# Designing an antibody against a Pseudomonadaceae integrase

The target is an integrase from Pseudomonadaceae, possibly a single domain of it: MLTRELNHKIHLYKSRGGKTSRKRAARRMLEFVEWCNCDAHQTGKKHVHKFFEAKEFAPSTARDYWYAIKMLWELMDRVGEPPKPERMKAYD

The starting antibody Fv, with heavy (H:) and light (L:) chains each numbered sequentially: VH: EVQLVESGGGLVQPDGSLRLSCAVSGYSLRDMSRDNWIRQAPGKGLEWVASVRIFHSPKYNPSVKGRITISRDDSKNTFYLQMNSLRAEDTAVYYCARGIKTGDLLVMAVWGQGTLVTVSS VL: DIQLTQSPSSLSASVGDRVTITCRASQSVDYDGDDVLNWYQQKPGKAPKLLIYAASSLQSGVPSRFSGSGSGTDFTLTISSLQPEDFATYYCQQLKNYPLTFGQGTKVEIK

Predicted structure:
């Protein structure tokens, strides 16, 4: 679930870049938070690990979701990054 | 190549005002970079002054709150430090620095060369 | 606010010496299992240069004689064999909480 402030920041993020990639990333942020079924500020490394274990994305799709979660954490002003899934590392 | 270049330093009278600029290249201020001003008084240590970041409110050291304002102009890829009511203790070299994550942790990886501000009567 | 206290404030050493500098935080700098503590080197007239991040991770291009250790509140920078180019001032920094803070610095001088 999103706080009012975070939801507003996600809206600004997807609208102010003028980029289709930001709209796609914003959709993936919401999908991740819905899947976690908790407040976005309560998401952590364990939620990220479980999300990628459950979803079993192809490597390029895993990269896209990891990037979206990374941007979500940046909008929360976090000092850390989400852990990279193993399938994404093969893509690198 | 990421570069940060400070300008606008100089001699200013007490209670005066000065605006510092940090022109950045090799990245965009729209990339959610954490962009910082750090100062160092002569013979003294490093002091964080302020940070600016797209989508976030500016952050300030309590020691300068109310007198100093950080801002950015994304179209010029430049961020600023507006300093008002200047005091002798504001005399310092002012650095701008980019905060990024290396590995999974925030660091101040790239610094400018600094610009000297001297407040003297 | 998280204050960082370095020890010693200055030291004199010879080339080849092992040098140890400590940084003590007034509160834990742990964030989700990582210590948000960095070490910088600064030479006179120059901007600081990043050496160590996350307490113990060596920045790219930094010589392996530099190492960091510690966790929570107590951290150490070690130079295993001091070289002529290592005479400088060293700072720790925490980035866990605003205000971002530095240690007061440790000056390493030629004996």
């Amino acid at each position: 679930m999103l706080t009012r402030e975070l939801n507003h920041k996600i809206h600004l993020y997807k609208s102010r870049g003028g980029k289709t990639s930001r709209k796609r990333a914003a959709r993936r942020m919401l999908e991740f938070v819905e899947w976690c079924n908790c407040d976005a500020h309560q998401t952590g490394k364990k939620h990220v690990h479980k999300f990628f274990e459950a979803k079993e994305f192809a490597p390029s799709t895993a990269r896209d979701y990891w990037y979206a979660i990374k941007m979500l954490w940046e909008l929360m002003d976090r000092v850390g990054e989400p852990p990279k899934p193993e399938r994404m590392k093969a893509y690198d | 190549e990421v570069q940060l270049v400070e300008s606008g330093g100089g001699l200013v009278q007490p209670d005066g005002s000065l605006r510092l600029s940090c022109a950045v290249s090799g990245y965009s201020l729209r990339d959610m970079s954490r962009d910082n001003w750090i100062r160092q008084a002569p013979g003294k240590g490093l002091e964080w002054v302020a940070s600016v970041r797209i989508f976030h409110s500016p952050k300030y050291n309590p020691s300068v709150k109310g007198r100093i304002t950080i801002s950015r102009d994304d179209s010029k890829n430049t961020f600023y430090l507006q300093m008002n009511s200047l005091r002798a203790e504001d005399t310092a070299v002012y650095y701008c620095a980019r905060g990024i994550k290396t590995g999974d942790l925030l660091v101040m990886a790239v610094w400018g060369q600094g610009t000297l501000v001297t407040v003297s009567s | 606010d998280i204050q960082l206290t370095q020890s010693p404030s200055s030291l004199s050493a010879s080339v080849g010496d092992r040098v140890t500098i400590t940084c003590r935080a007034s509160q834990s700098v742990d964030y989700d299992g990582d210590d948000v503590l960095n070490w910088y080197q600064q030479k006179p007239g120059k901007a600081p240069k990043l050496l160590i991040y996350a307490a113990s991770s060596l920045q790219s291009g930094v010589p392996s004689r530099f190492s960091g250790s510690g966790s929570g509140t107590d951290f150490t920078l070690t130079i295993s064999s001091l070289q002529p180019e290592d005479f400088a001032t060293y700072y720790c920094q925490q980035l866990k909480n605003y205000p971002l803070t530095f240690g007061q610095g440790t000056k390493v001088e030629i004996k």

Every structure and outcome here is computed, and none comes from a binding measurement.

## Step 1

Arginine in place of H:His56, tyrosine in place of H:Lys101 and lysine in place of L:Tyr98 are predicted to diminish binding sharply. In the starting design, H:His56 hydrogen-bonds to target Lys9 and the Glu74 backbone. H:Lys101 forms a salt bridge with Glu74 and hydrogen-bonds to the backbone of target loop residues Arg78 and Gly80, while L:Tyr98 only grazes Asp77. The variant cannot be placed reliably, so the cause is uncertain. The starting design remains the baseline, the best so far.

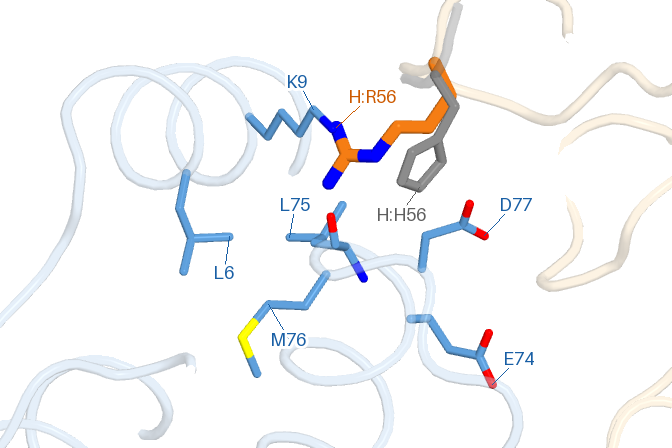
Arginine in place of H:His56, overlaid on the earlier pose near target Lys9, Glu74 and Asp77, with the old side chain gray, the new orange and the target blue. The close-ups each come from a single predicted structure, whose polar contacts are dashed; the description keeps to bonds found in a majority of the models.

## Step 2

Threonine in place of H:Asp104 is predicted to boost binding, and becomes part of the baseline. The aspartate, in heavy CDR3, only skims target Val79, Gly80 and Glu81. The threonine makes a backbone-to-backbone hydrogen bond with Glu81, perhaps because removing a negative charge eases the approach to that glutamate. Elsewhere, the H:Arg30 backbone gains a hydrogen bond to target Arg16.

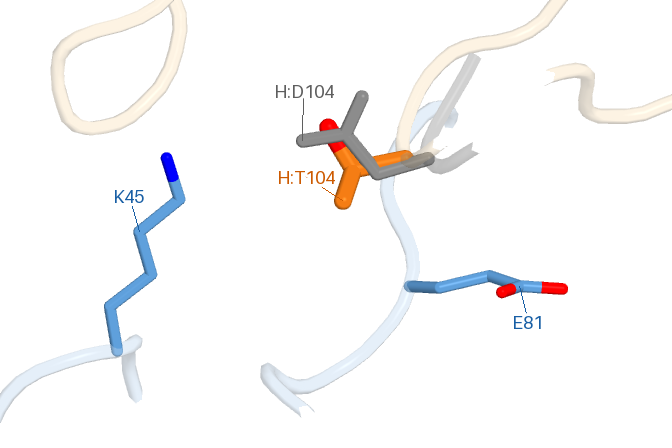
Threonine in place of H:Asp104, with target Lys45 and Glu81.

## Step 3

With aspartate in place of L:Tyr31, predicted binding diminishes sharply. The tyrosine, in light CDR1, hydrogen-bonds to target Arg78 and rests against Arg78 and Val79. Losing that support may matter in this particular baseline, but the variant has no dependable pose to confirm it. The tyrosine stays.

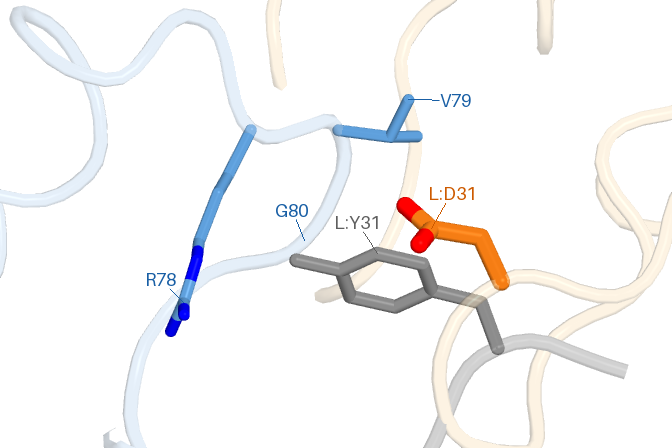
Aspartate in place of L:Tyr31, with target Arg78, Val79 and Gly80.

## Step 4

Serine in place of H:Arg30 and arginine in place of H:Lys101 are predicted to diminish binding. The serine hydrogen-bonds to target Arg16 and removes a positive charge beside it. H:Arg101 keeps the Glu74 salt bridge, but bonds to the backbone of Val79 rather than Gly80, and H:Leu106 loses its packing on Val79. That loop rearrangement may outweigh any electrostatic relief. Neither substitution is kept.

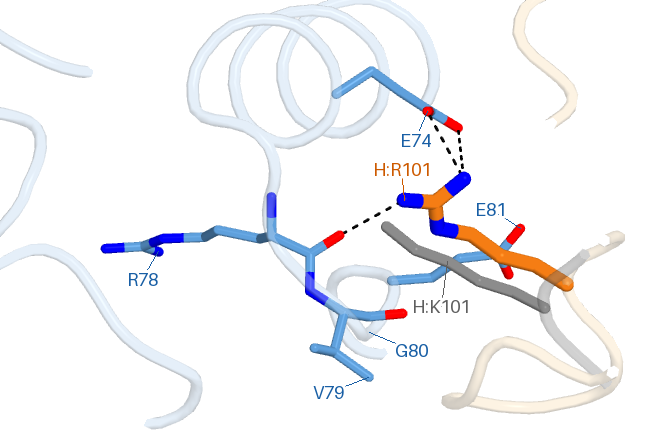
Arginine in place of H:Lys101, with target Glu74 and Arg78 through Glu81.

## Step 5

Predicted binding also diminishes with serine in place of H:Arg30, arginine in place of H:Lys101 and isoleucine in place of H:Leu105. Here the serine only brushes target Arg16 and Arg22. H:Arg101 reproduces the lysine's contacts, and isoleucine, like leucine, hardly reaches Val79 and Gly80. The contacts offer no clear explanation, and the baseline stands.

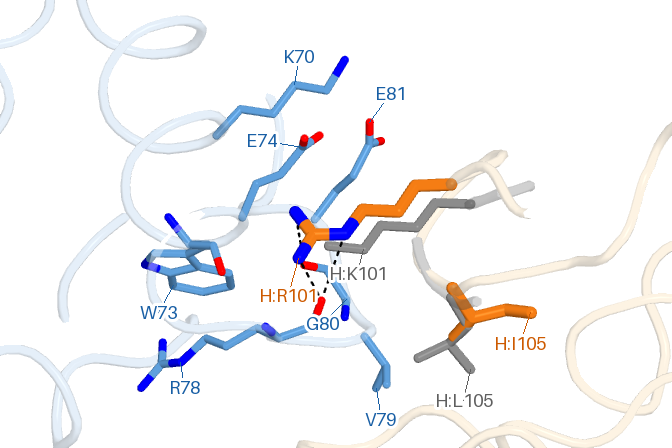
Arginine in place of H:Lys101 and isoleucine in place of H:Leu105, with target Lys70, Glu74 and Arg78 through Glu81.

## Step 6

On its own, arginine in place of H:Lys101 is predicted to diminish binding. It retains the Glu74 salt bridge, but loses the bonds to the target loop's backbone and approaches positively charged Lys70. H:Arg30 also loses its bond to Arg16. Charge alone is evidently insufficient, and lysine's compact tip may fit better than a broad guanidinium group. Lysine stays.

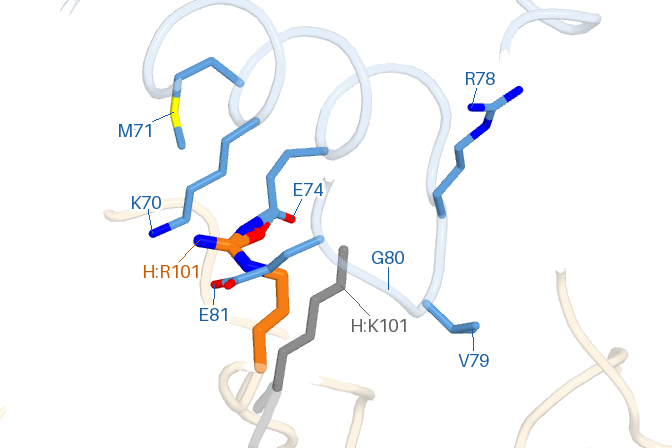
Arginine in place of H:Lys101, with target Lys70, Glu74 and Arg78 through Glu81.

## Step 7

Asparagine in place of H:Arg34, tyrosine in place of L:Asp32 and methionine in place of L:Leu95 are predicted to diminish binding greatly. H:Arg34 forms a salt bridge with target Asp77, which neutral asparagine cannot supply. L:Asp32 lies against Lys45 and bonds to its backbone, while L:Leu95 scarcely meets Val79. With no credible pose, the loss cannot be assigned, and the baseline holds.

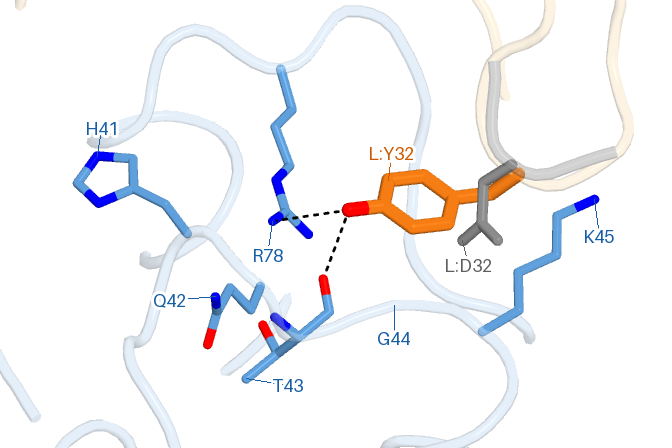
Tyrosine in place of L:Asp32, with target Gly44, Lys45 and Arg78.

## Step 8

Pairing arginine in place of H:Lys101 with isoleucine in place of H:Leu105 is predicted to diminish binding sharply, and both are discarded. No reliable pose emerges. The drop exceeds that of arginine alone, which the leucine's faint contact with target Val79 and Gly80 does not explain.

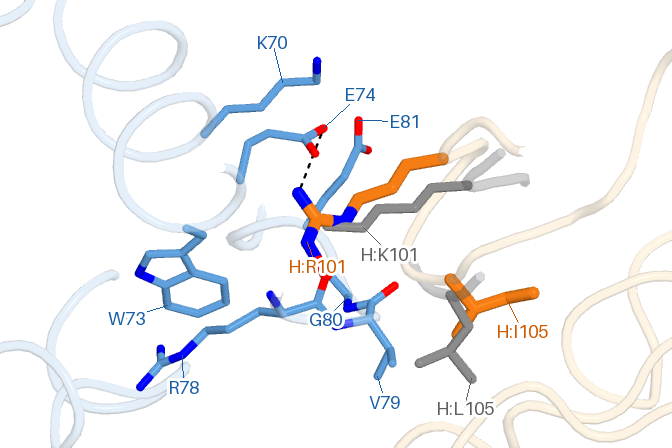
Arginine in place of H:Lys101 and isoleucine in place of H:Leu105, with target Glu74, Val79 and Gly80.

## Step 9

Glycine in place of H:Arg30, phenylalanine in place of L:Tyr31 and lysine in place of L:Leu95 are predicted to diminish binding steeply. Glycine removes the side chain lying against target Arg16, phenylalanine lacks the hydroxyl for bonding to Arg78, and lysine may put a charge near hydrophobic Val79. The pose is too uncertain to distinguish these possibilities. All are dropped.

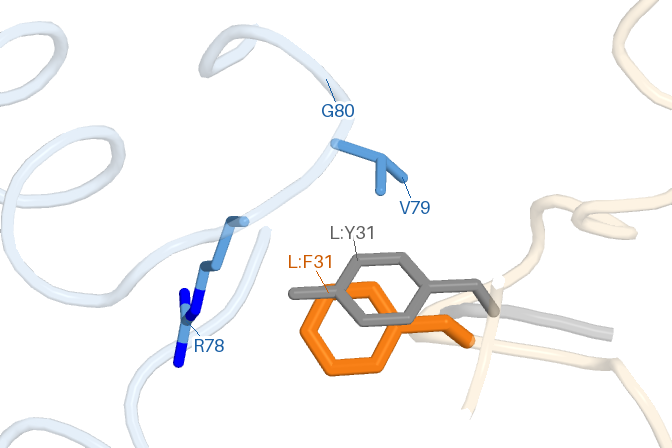
Phenylalanine in place of L:Tyr31, with target Arg78, Val79 and Gly80.

## Step 10

Serine in place of H:Lys101 is predicted to diminish binding. It bonds to the target Val79 backbone and touches Gly80, but gives up the Glu74 salt bridge. H:Thr104 also loses its bond to Glu81, and H:Arg30 its bond to Arg16. Lysine, which is retained, seems to offer a combination of reach, charge and shape that neither serine nor arginine matches.

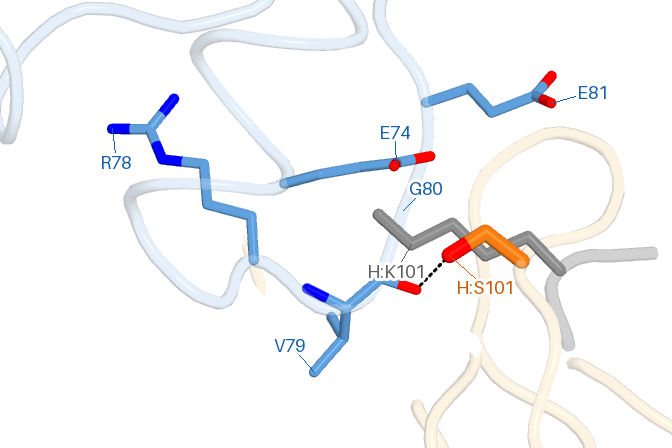
Serine in place of H:Lys101, with target Glu74 and Arg78 through Glu81.

## Step 11

Serine in place of H:Arg30, isoleucine in place of H:Leu105 and tryptophan in place of L:Leu100 are predicted to boost binding, giving a new baseline. The serine and isoleucine barely meet the target, and neither residue at L:100 makes lasting contact.

The gains appear elsewhere. Framework H:Asp74 forms a salt bridge with target Arg16, and L:Tyr98 hydrogen-bonds to Asp77, although H:Arg72 now sits near the like-charged Arg16 and H:Lys101 stops packing on Glu81. Removing H:Arg30 may help Arg16 find an acidic partner, but no substitution can take sole credit.

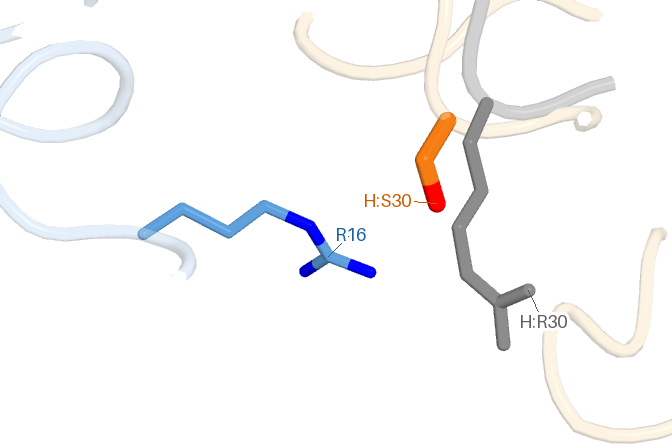
Serine in place of H:Arg30, with target Arg16.

## Step 12

In this baseline, arginine in place of H:Lys101 is predicted to diminish binding sharply. It keeps the Glu74 salt bridge and bonds extensively to the target loop's backbone, yet again approaches Lys70, while H:Arg34 loses its bond to the Asp77 backbone. Repulsion may contribute, though steps 4 and 5 fall short without it. Lysine remains.

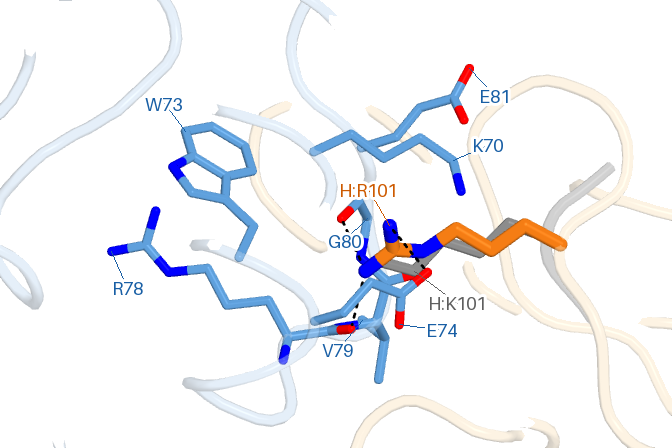
Arginine in place of H:Lys101, with target Lys70, Glu74 and Arg78 through Glu81.

## Step 13

Predicted binding diminishes greatly with histidine in place of H:Ser30, asparagine in place of H:Arg53 and asparagine in place of L:Asp32. H:Arg53, in heavy CDR2, forms salt bridges with target Glu74 and Asp77, making its loss a plausible cause. However, the other substitutions alter residues beside Arg16 and Lys45, and no trustworthy pose separates their effects. The baseline is unchanged.

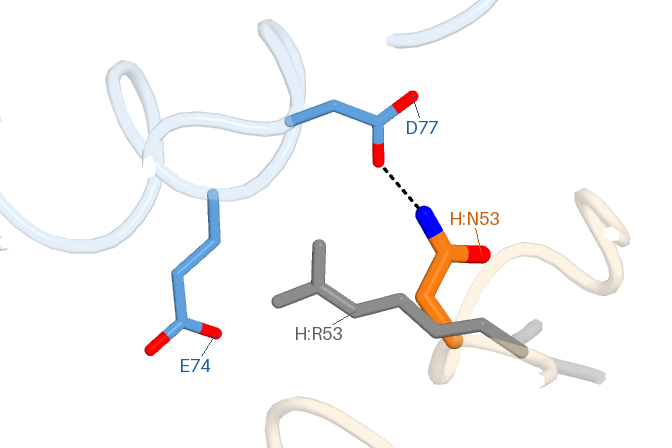
Asparagine in place of H:Arg53, with target Glu74 and Asp77.

## Step 14

Serine in place of H:His56, asparagine in place of H:Gly99 and phenylalanine in place of L:Trp100 are predicted to diminish binding sharply. The histidine bonds to target Lys9 and the Glu74 backbone and packs against Leu75 and Asp77, whereas serine only grazes Lys9. The other positions make no steady target contact before or after. The lost ring is the visible suspect, although indirect effects on the antibody's loops remain possible. None is kept.

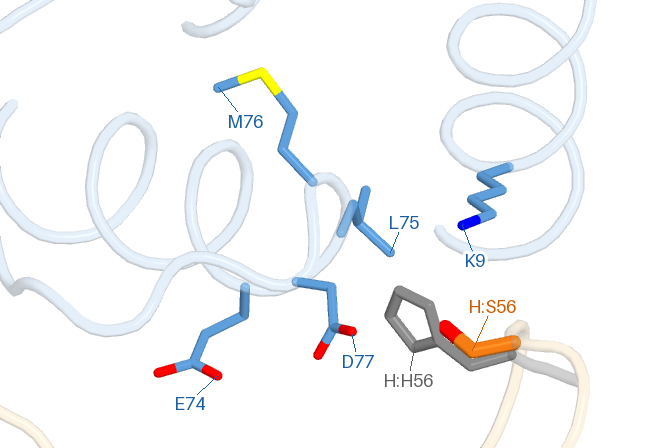
Serine in place of H:His56, with target Lys9, Glu74, Leu75 and Asp77.

## Step 15

Glutamine in place of H:Ile54 and valine in place of H:Phe55 are predicted to diminish binding steeply, and are set aside. The isoleucine rests on target Arg16, while the phenylalanine covers Leu12, Tyr13, Arg16 and Leu75. A polar glutamine and a smaller valine probably cover this largely nonpolar patch poorly, though the variant's pose is unresolved.

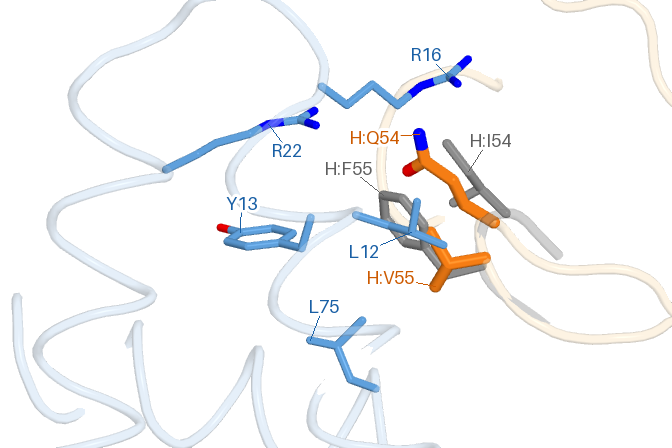
Glutamine in place of H:Ile54 and valine in place of H:Phe55, overlaid on the earlier pose near target Leu12, Tyr13, Arg16 and Leu75.

## Step 16

Aspartate in place of H:Ser30, together with aspartate in place of L:Tyr31, is predicted to boost binding, and both enter the baseline. H:Asp30 turns a glancing contact with target Arg16 into a salt bridge. L:Asp31 still packs on Val79 but gives up Arg78 and Gly80, and H:Lys101 regains its packing on Glu81.

The new salt bridge is an appealing explanation, but it is not tested separately. The same light-chain substitution fares badly in step 3, so its effect appears to depend on the surrounding sequence.

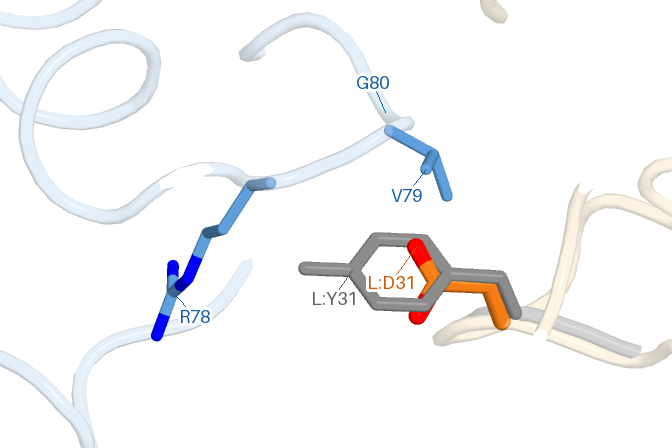
Aspartate in place of L:Tyr31, with target Arg78, Val79 and Gly80.

## Step 17

Proline in place of H:Arg53, alanine in place of H:Phe55 and glutamine in place of L:Val36 are predicted to diminish binding greatly. They remove the arginine that pairs with target Glu74 and Asp77, the ring over Leu12, Tyr13 and Leu75, and a nonpolar partner for Val79. Proline may also distort the loop. No convincing pose results, and the baseline stays.

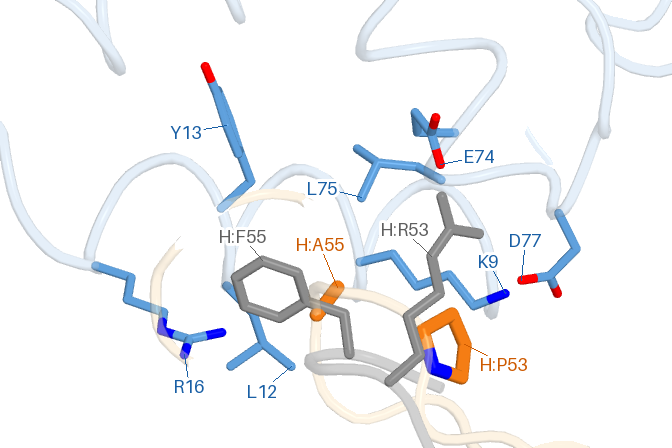
Proline in place of H:Arg53 and alanine in place of H:Phe55, with target Tyr13, Glu74, Leu75 and Asp77.

## What this target wants from a binder

The best design is the baseline from step 16: VH: EVQLVESGGGLVQPDGSLRLSCAVSGYSLDDMSRDNWIRQAPGKGLEWVASVRIFHSPKYNPSVKGRITISRDDSKNTFYLQMNSLRAEDTAVYYCARGIKTGTILVMAVWGQGTLVTVSS VL: DIQLTQSPSSLSASVGDRVTITCRASQSVDDDGDDVLNWYQQKPGKAPKLLIYAASSLQSGVPSRFSGSGSGTDFTLTISSLQPEDFATYYCQQLKNYPWTFGQGTKVEIK

It carries H:Asp30, H:Thr104, H:Ile105, L:Asp31 and L:Trp100. Together these are predicted to boost binding greatly over the start, with a confidently modelled interface.

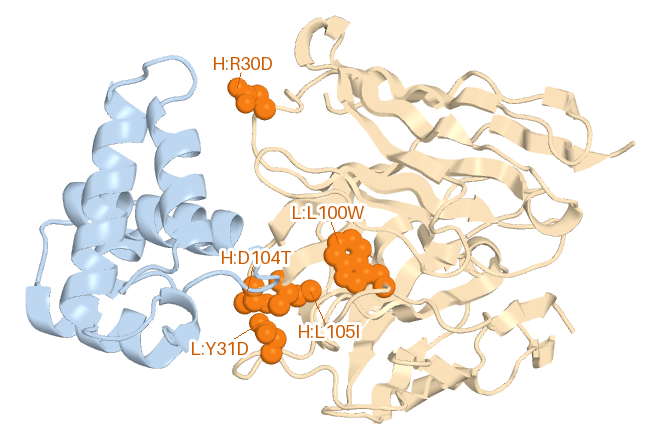
The final complex, with the target pale blue, the binder pale orange and side chains that differ from the start as orange spheres.

The predictions favor positive side chains facing target Glu74 and Asp77: arginine at H:34 and H:53, and specifically lysine at H:101. They favor acidic partners for the basic residues nearby, with H:Asp30 and H:Asp74 at target Arg16 and L:Asp34 at Lys45.

The helical patch around target Leu12, Tyr13 and Leu75 appears to suit bulky nonpolar residues such as H:Met32 and H:Phe55, with H:His56 bonding to Lys9 at its edge. Along the target loop, the models favor backbone pairing from neutral H:Thr104 to Glu81 and from H:Leu106 to Val79, with L:Val36 packing on Val79 and L:Tyr98 bonding to Asp77.

The predictions argue most directly against arginine or serine at H:101 and aspartate at H:104. They also discourage removing the arginines at H:34 and H:53 or the rings at H:55 and H:56, although that evidence comes only from combined substitutions.